# Fitting a nanobody to the MsrB domain of Treponema pallidum

How can a binder cover exposed aromatic rings while also satisfying the charged groups and bare backbone beside them? That is the problem posed by this site, built from loops and strands, on the MsrB domain of peptide methionine sulfoxide reductase MsrB/MsrA from Treponema pallidum.

Target sequence: MLANLQHLSDIQYRVTQQSATETPFKNEFWNSYQPGFYLDVVSGELLFLSEDKFDSGCGWPSFSAPAYARAVIEKEDRTHNMLRTEVRSRNANSHLGHVFKDGPPERGGLRYCINSAALRFVAR

Starting nanobody: QVQLQESGGGLVQPGGSLRLSCAASGFTFSSYSMYWVRQAPEKGLEWVSTIEASDGSTYYKDSVKGRFTVSRDNAKNTLYLQMNSLKPEDAAQYYCAATNPEYHGGPSYRGQGTQVTVSS

Computed backbone of the complex, before any changes:
């Protein structure tokens, strides 16, 4: 039924459960490149690998791909009079962020722009 | 289309001052929160200061509080950073950045930067 949401901080809850966006350039992983795994903060499911993280010039962490093909779900998002593709975790259905087609061509052209508050990092 | 152009960098002695400017075009400047970030050699990008679009609130990295002042002139589409009491650790390439606070992941812009060098 309802997942174990009591462990979530206010910002983690607002991002994952209420689709809020955290502050750019002042979130945990926007400039972090330590080797490791990025897990869903709600369920602990694997979402992204550090190897796919890159500097997009934006104020949130950016990944070129999910950790594996079906780690995330993509949905149309028409909020703010824009058409964007929302990204959610497969199992916990957490709001993660959005994916764009302006990523590095040599890495597939995609940019997954993800809220740090949706992620928990495990060093490798 | 969108352009952010930083200027005002240069060589200054410790304790000196510089005023950086960031001229913006190609977007509705007043709707964007503006940021200063910097990068020293062999270091990652570091957030320095924010000025919010919504209410003009300003925020600073602890190490620059009291020495740096961020401001904006919406009529001139220009962001400023007044840097006083400069220290060697402030030497870096300084970039302005813009993000629309109303939606995540939309266009975020960063300029080419301006170099600040602090040495005797």

All structures and binding outcomes here are computational estimates, and none has been measured. Numbering is sequential along each chain and follows no antibody scheme. Target residues are always marked as such, and all others belong to the binder, whose variable loops are CDR1, CDR2 and CDR3. Each variant is made from, and compared with, the best design so far.

## S108Y

Problem: S108 in CDR3 rests against target C58. What happens when tyrosine replaces this small side chain?

Solution: The variant is predicted to bind more weakly and is dropped. It cannot be placed reliably on the target, so crowding by the ring is only a possible explanation.

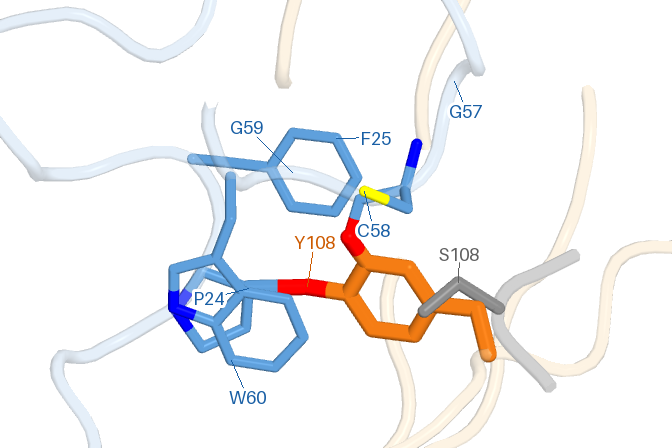
S108Y near target F25, C58 and W60, with the old side chain gray, the new one orange and target residues blue. These views use one predicted model apiece and draw its polar contacts as dashes; the text goes by what most predictions agree on, which may be fewer bonds.

## G105V

Problem: G105 in CDR3 makes a backbone hydrogen bond to target R111. How does valine fare here?

Solution: Weaker binding is predicted, so glycine stays. The new contacts are uncertain, but a branched side chain may restrict the loop shapes that glycine allows.

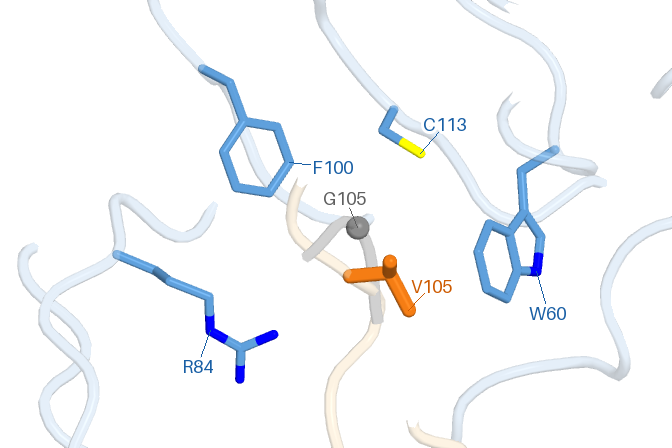
G105V beside target W60, R84, F100 and C113.

## P101N+G105S

Problem: P101 in CDR3 has no steady partner, while the G105 backbone bonds to target R111. What do asparagine and serine bring?

Solution: The pair is predicted to bind more weakly and is set aside. No dependable arrangement emerges. Replacing both proline and glycine may alter the loop's shape, though neither substitution can be blamed alone.

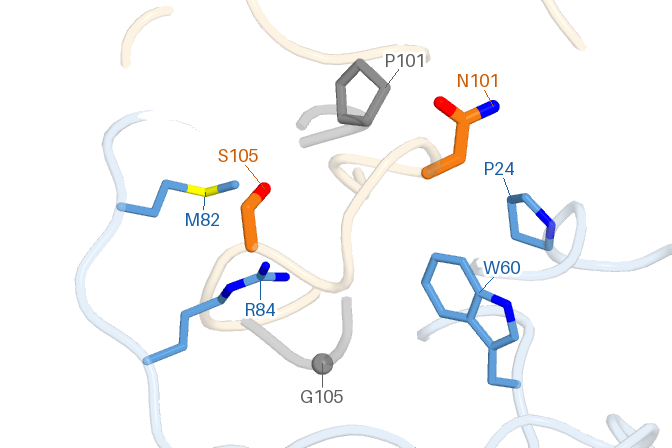
P101N+G105S near target P24, W60, M82 and R84, with the old binder laid onto the new pose.

## H104Y

Problem: H104 in CDR3 nestles among target T21, W60, G97, C113 and I114. It hydrogen-bonds to target H98 and, through backbone, to target R84. What follows from changing its ring to tyrosine's?

Solution: Histidine stays, because tyrosine is predicted to bind more weakly. Its placement is unresolved, but the longer side chain plausibly fits this enclosed pocket poorly.

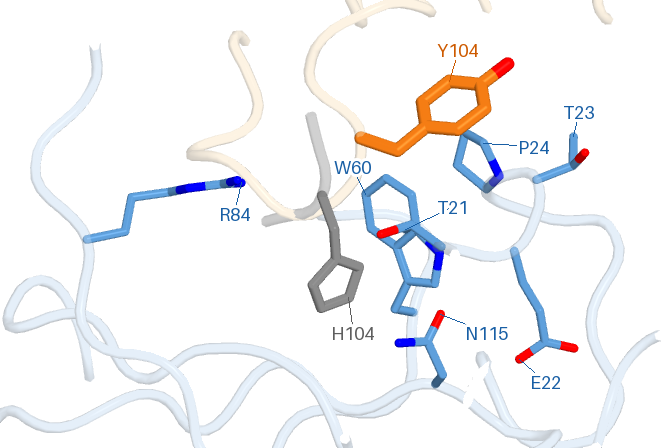
H104Y among target T21, P24, W60, R84 and N115.

## H104Q

Problem: How does glutamine compare with H104 in the same pocket, beside target W60 and H98?

Solution: Predicted binding is about the same, and histidine is retained. Glutamine can mimic some of histidine's hydrogen bonding, but the modelled complex is too uncertain to show whether it does here.

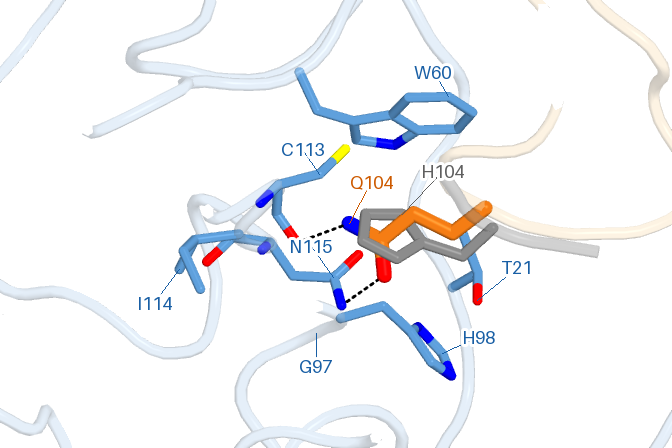
H104Q among target T21, W60, H98 and C113.

## Y103T

Problem: Y103 in CDR3 lies against target H80 and M82. What is the effect of threonine?

Solution: This variant is expected to bind more weakly, leaving the starting design in place. Its contacts cannot be assigned. Threonine is probably too short to cover the histidine and methionine as a broad ring does.

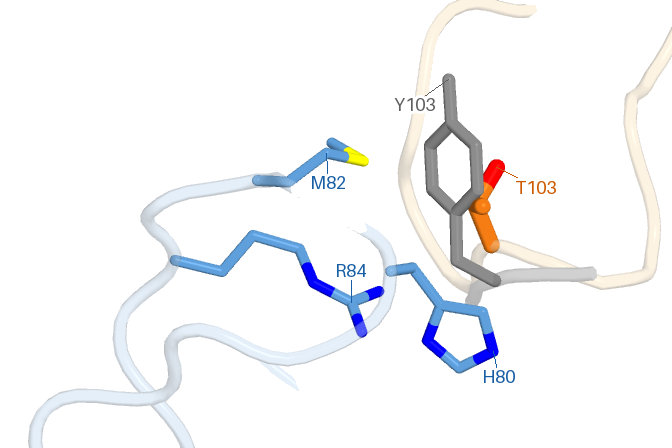
Y103T beside target H80, M82 and R84.

## E52L+P101N+G106R

Problem: E52 in CDR2 and P101 lack steady contacts, and G106 in CDR3 only grazes target F100. What happens with leucine, asparagine and arginine in their places?

Solution: The variant is predicted to bind far more tightly and becomes the best design so far. L52 meets target F25, N101 meets target P24, and R106 lies against target F100.

The whole binder also shifts. Framework W47 gains target D55 and G57, and T50 in CDR2 reaches target F25. Meanwhile Y35 in CDR1 leaves target P24 and F25, and E102 in CDR3 loses its backbone hydrogen bond to target H80. Covering the phenylalanines with leucine and arginine's hydrocarbon stem plausibly helps, but the credit belongs to the substitutions together.

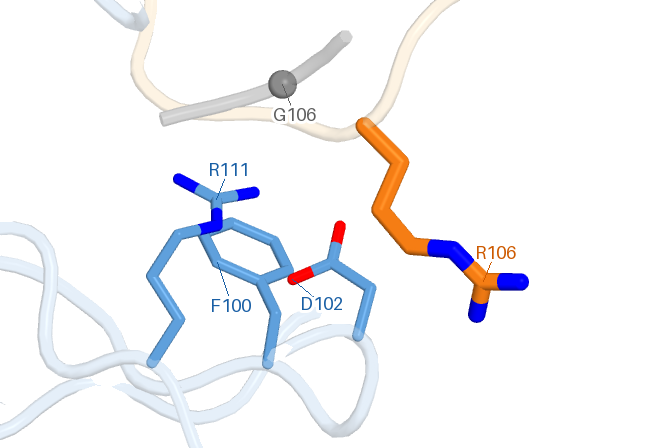
G106R near target F100, D102 and R111.

## R106L

Problem: R106 now touches target F100. How does uncharged leucine compare?

Solution: Slightly tighter binding is predicted, and leucine is carried forward. It keeps the contact with target F100 and also touches target D102. Removing a positive charge near target R111 may account for the gain.

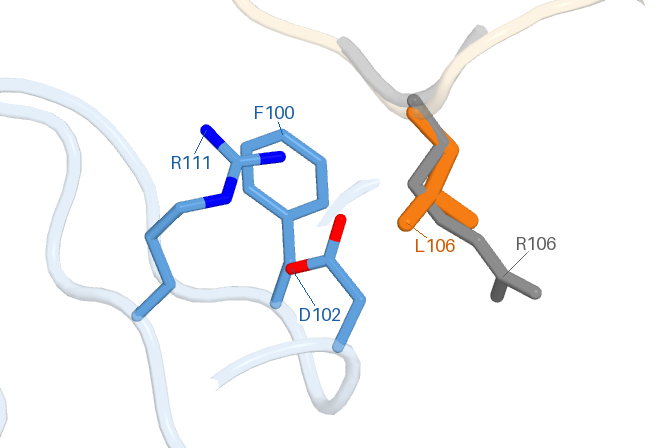
R106L near target F100, D102 and R111.

## T99I+L106E

Problem: T99 in CDR3 has no steady contact at this stage, while L106 touches target F100 and D102. What do isoleucine and glutamate change?

Solution: Together they are predicted to bind slightly more tightly, and both are kept. I99 finds no consistent partner. E106 stays on target F100, although its negative charge sits close to that of target D102. Elsewhere, T50 gains a hydrogen bond to the backbone of target G57, which may help offset any repulsion.

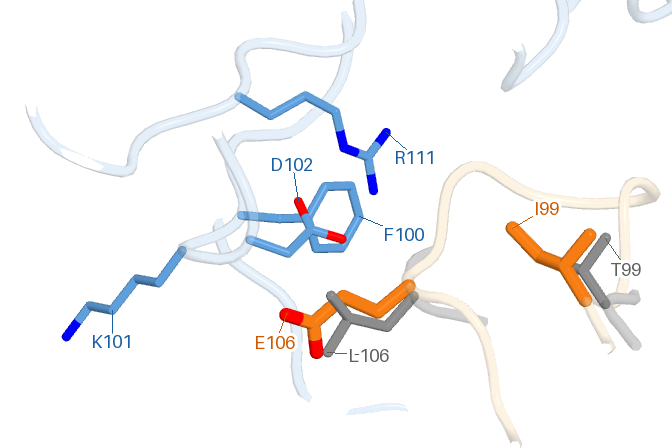
T99I+L106E, with target F100, K101, D102 and R111.

## Y35D

Problem: Y35 has lacked a regular partner since the binder shifted. What does aspartate do here?

Solution: The variant is predicted to bind more weakly and is discarded. D35 gains no steady contact, W47 loses target S56, and the bond from T50 to target G57 disappears. A charge partly shielded from water without a partner may be the cost.

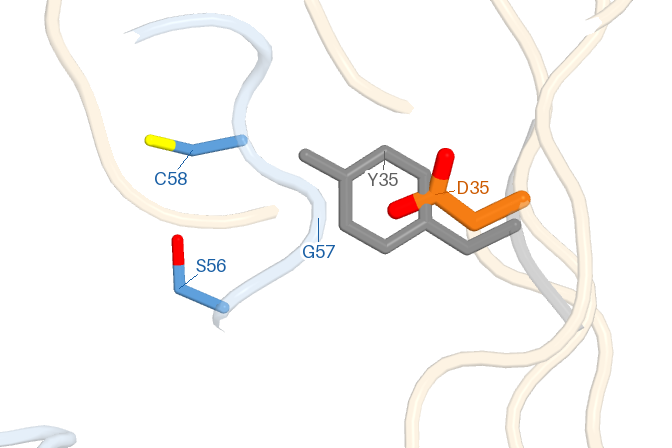
Y35D near target S56, G57 and C58.

## G105S

Problem: G105 still bonds through its backbone to target R111. What does serine alone do in the present design?

Solution: Serine is adopted, with slightly tighter predicted binding. The backbone bond persists and no new contact explains the gain, so serine may simply steady the loop. It was earlier part of a losing pair, which suggests that its surroundings matter.

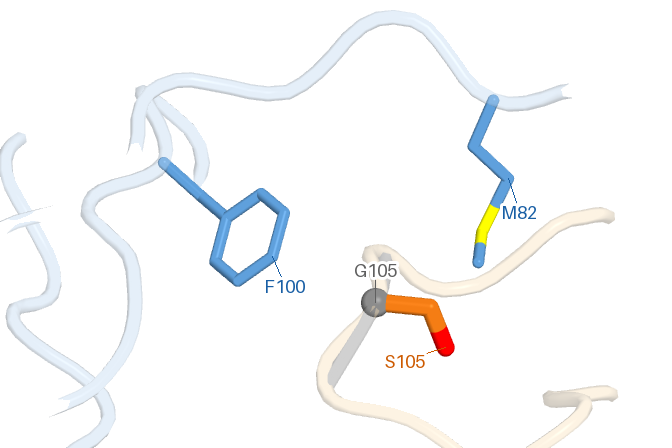
G105S near target M82 and F100.

## E106R

Problem: E106 leans on target F100. What comes of reversing its charge with arginine?

Solution: Predicted binding weakens, so glutamate remains. R106 still touches target F100, while D62 gains packing and a hydrogen bond with target Y33, and I99 reaches target C58. These additions do not explain the loss. Repulsion from target R111 could, in keeping with the earlier gain from R106L.

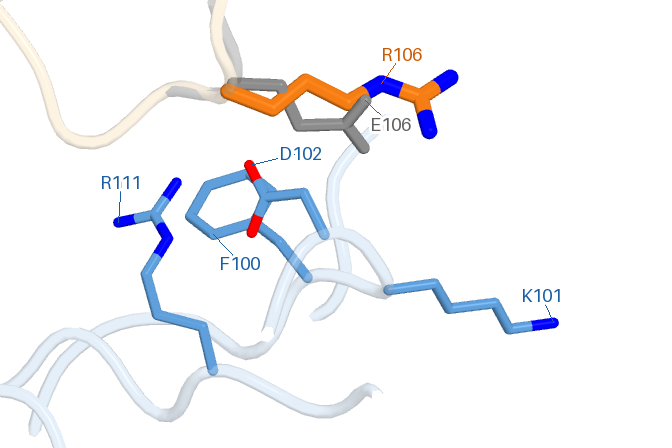
E106R near target F100, K101, D102 and R111.

## Y35L

Problem: Y35 remains without a steady contact. How does leucine fare in this CDR1 position?

Solution: The variant is predicted to bind more tightly and is carried forward. L35 settles against target G57, and both I99 and P107 in CDR3 meet target C58. A compact nonpolar side chain probably lets this target loop approach, without tyrosine's bulk or aspartate's charge.

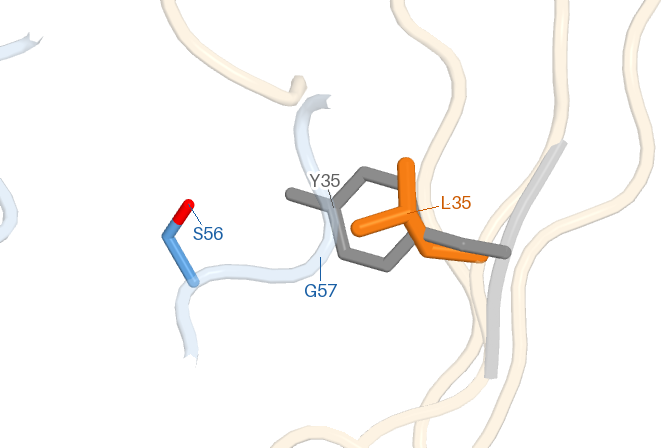
Y35L beside target S56 and G57.

## E106N

Problem: E106 touches target F100 and sits near the like charge of target D102. What does neutral asparagine change?

Solution: Binding is predicted to be essentially unchanged, and glutamate stays. N106 keeps target F100 and hydrogen-bonds to target D102. The new bond may merely replace bonds to water, or make up for a lost attraction to target R111.

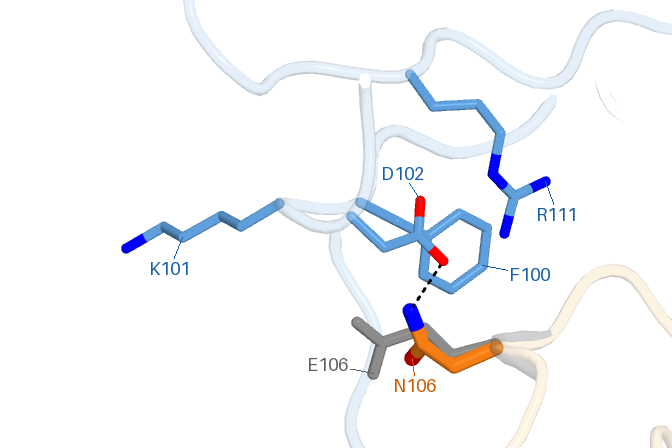
E106N near target F100, K101, D102 and R111.

## P107L

Problem: P107 sits against target C58. What happens when leucine replaces its rigid ring?

Solution: The variant is predicted to bind about as tightly, so proline is retained. L107 instead touches target D102 and forms a backbone hydrogen bond to it. E106 also touches that residue, no longer with their charges close, while W47 loses target D55. The gains and losses appear to cancel.

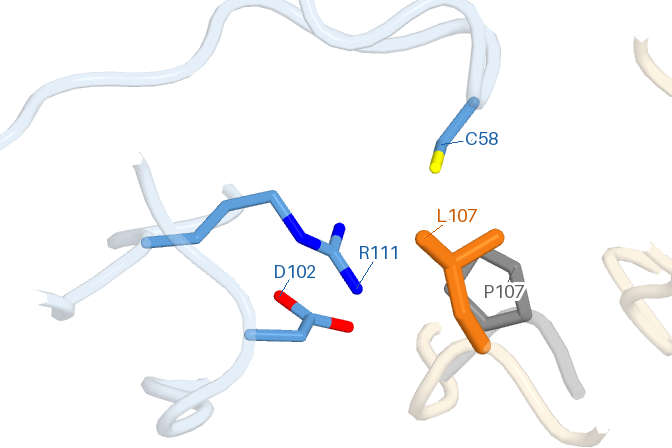
P107L near target C58, D102 and R111.

## L35Y+N101P+S105G

Problem: L35 touches target G57, and the S105 backbone bonds to target R111. N101 lies against target P24 and W60 and hydrogen-bonds to the backbone of target C58. What if all three revert to their starting residues?

Solution: The result is predicted to bind far more weakly and is rejected. No trustworthy bound arrangement is found. Two individually favorable substitutions are undone, and proline cannot supply asparagine's side-chain hydrogen bond, but each one's share of the loss is unknown.

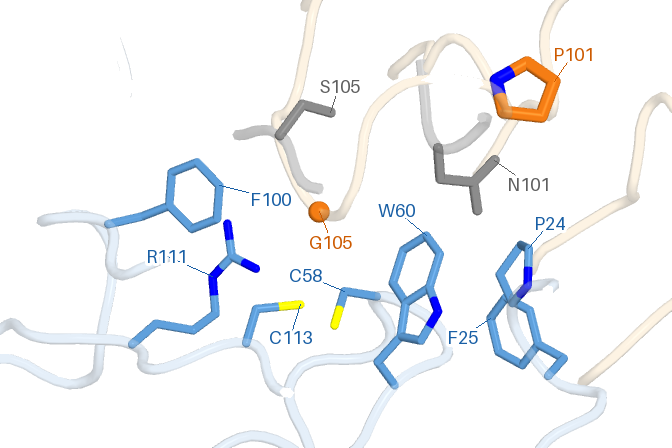
N101P and S105G among target P24, C58, W60, F100 and R111.

## E106L

Problem: E106 still lies on target F100, close to acidic target D102. How does leucine compare now?

Solution: Leucine is predicted to bind more weakly and is not kept. It touches target F100 and D102, but P107 loses target C58. This charged edge of the site may prefer a polar residue, which also fits the tie between glutamate and asparagine.

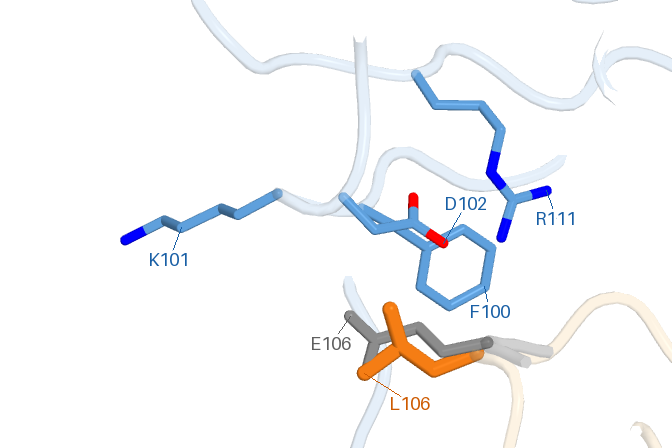
E106L near target F100, K101, D102 and R111.

## E102Y+S105G+E106L

Problem: E102 just brushes target T21, the S105 backbone bonds to target R111, and E106 contacts target F100. What do tyrosine, glycine and leucine do together?

Solution: Far weaker binding is predicted, and none is retained. Y102 still only skims target T21, G105 keeps the backbone bond, and L106 touches target F100 and D102. Binder D55 gains a salt bridge to target K26, but L35 leaves target G57 and N101 loses its bond to target C58. Loosening the hold on that loop probably contributes, though no single substitution can be assigned the large drop.

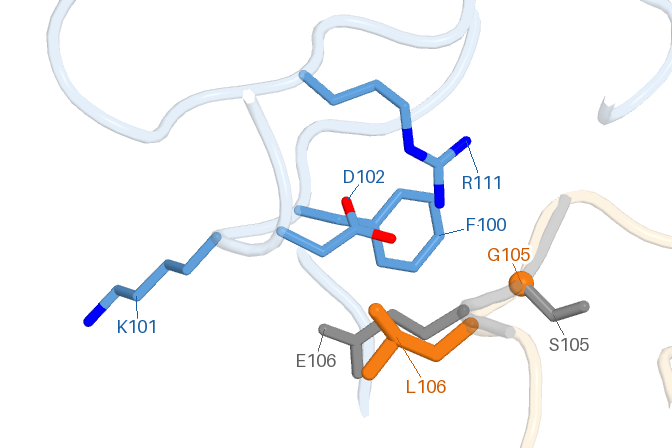
S105G and E106L near target F100, K101, D102 and R111.

## What this target wants from a binder

The best design overall carries Y35L+E52L+T99I+P101N+G105S+G106E and is predicted to bind far more tightly than the start, with a confidently modelled interface.

Final nanobody: QVQLQESGGGLVQPGGSLRLSCAASGFTFSSYSMLWVRQAPEKGLEWVSTILASDGSTYYKDSVKGRFTVSRDNAKNTLYLQMNSLKPEDAAQYYCAAINNEYHSEPSYRGQGTQVTVSS

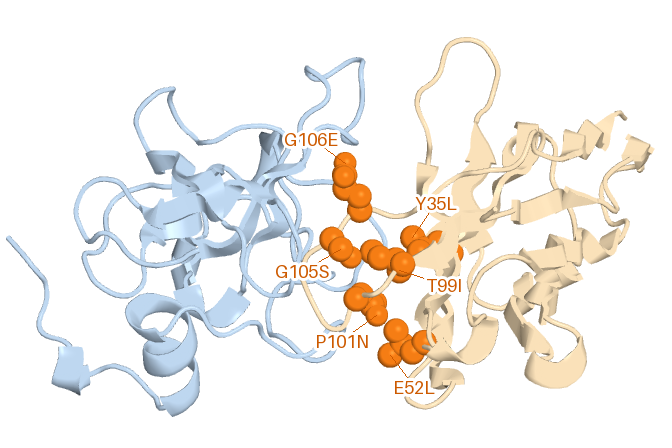
The final complex, with the target pale blue, the binder pale orange and side chains that differ from the start as orange spheres.

The predictions favor a CDR3 anchored by H104 in the pocket lined by target W60, H98 and C113, with aromatic Y103 against target H80 and M82. Glutamine ties at 104, though its geometry is uncertain. Position 105 suits a small residue, with serine slightly preferred in the later design, and its backbone bonds to target R111. Position 106 favors glutamate or asparagine against target F100.

They also favor a close fit around target G57 and C58. L35, W47, I99 and P107 provide the packing, while the short polar side chains of T50 and N101 bond to the target's backbone. Nearby, T50, L52 and Y59 in CDR2 cover target F25. The support for L52, I99 and N101 comes only from combined substitutions.

The predictions disfavor aspartate at 35 and arginine or leucine at 106. In the starting design, they also disfavor threonine at 103, valine at 105 and tyrosine at 104 or 108. Added contacts alone are a poor guide, since a variant can gain a hydrogen bond or salt bridge and still be predicted to bind more weakly.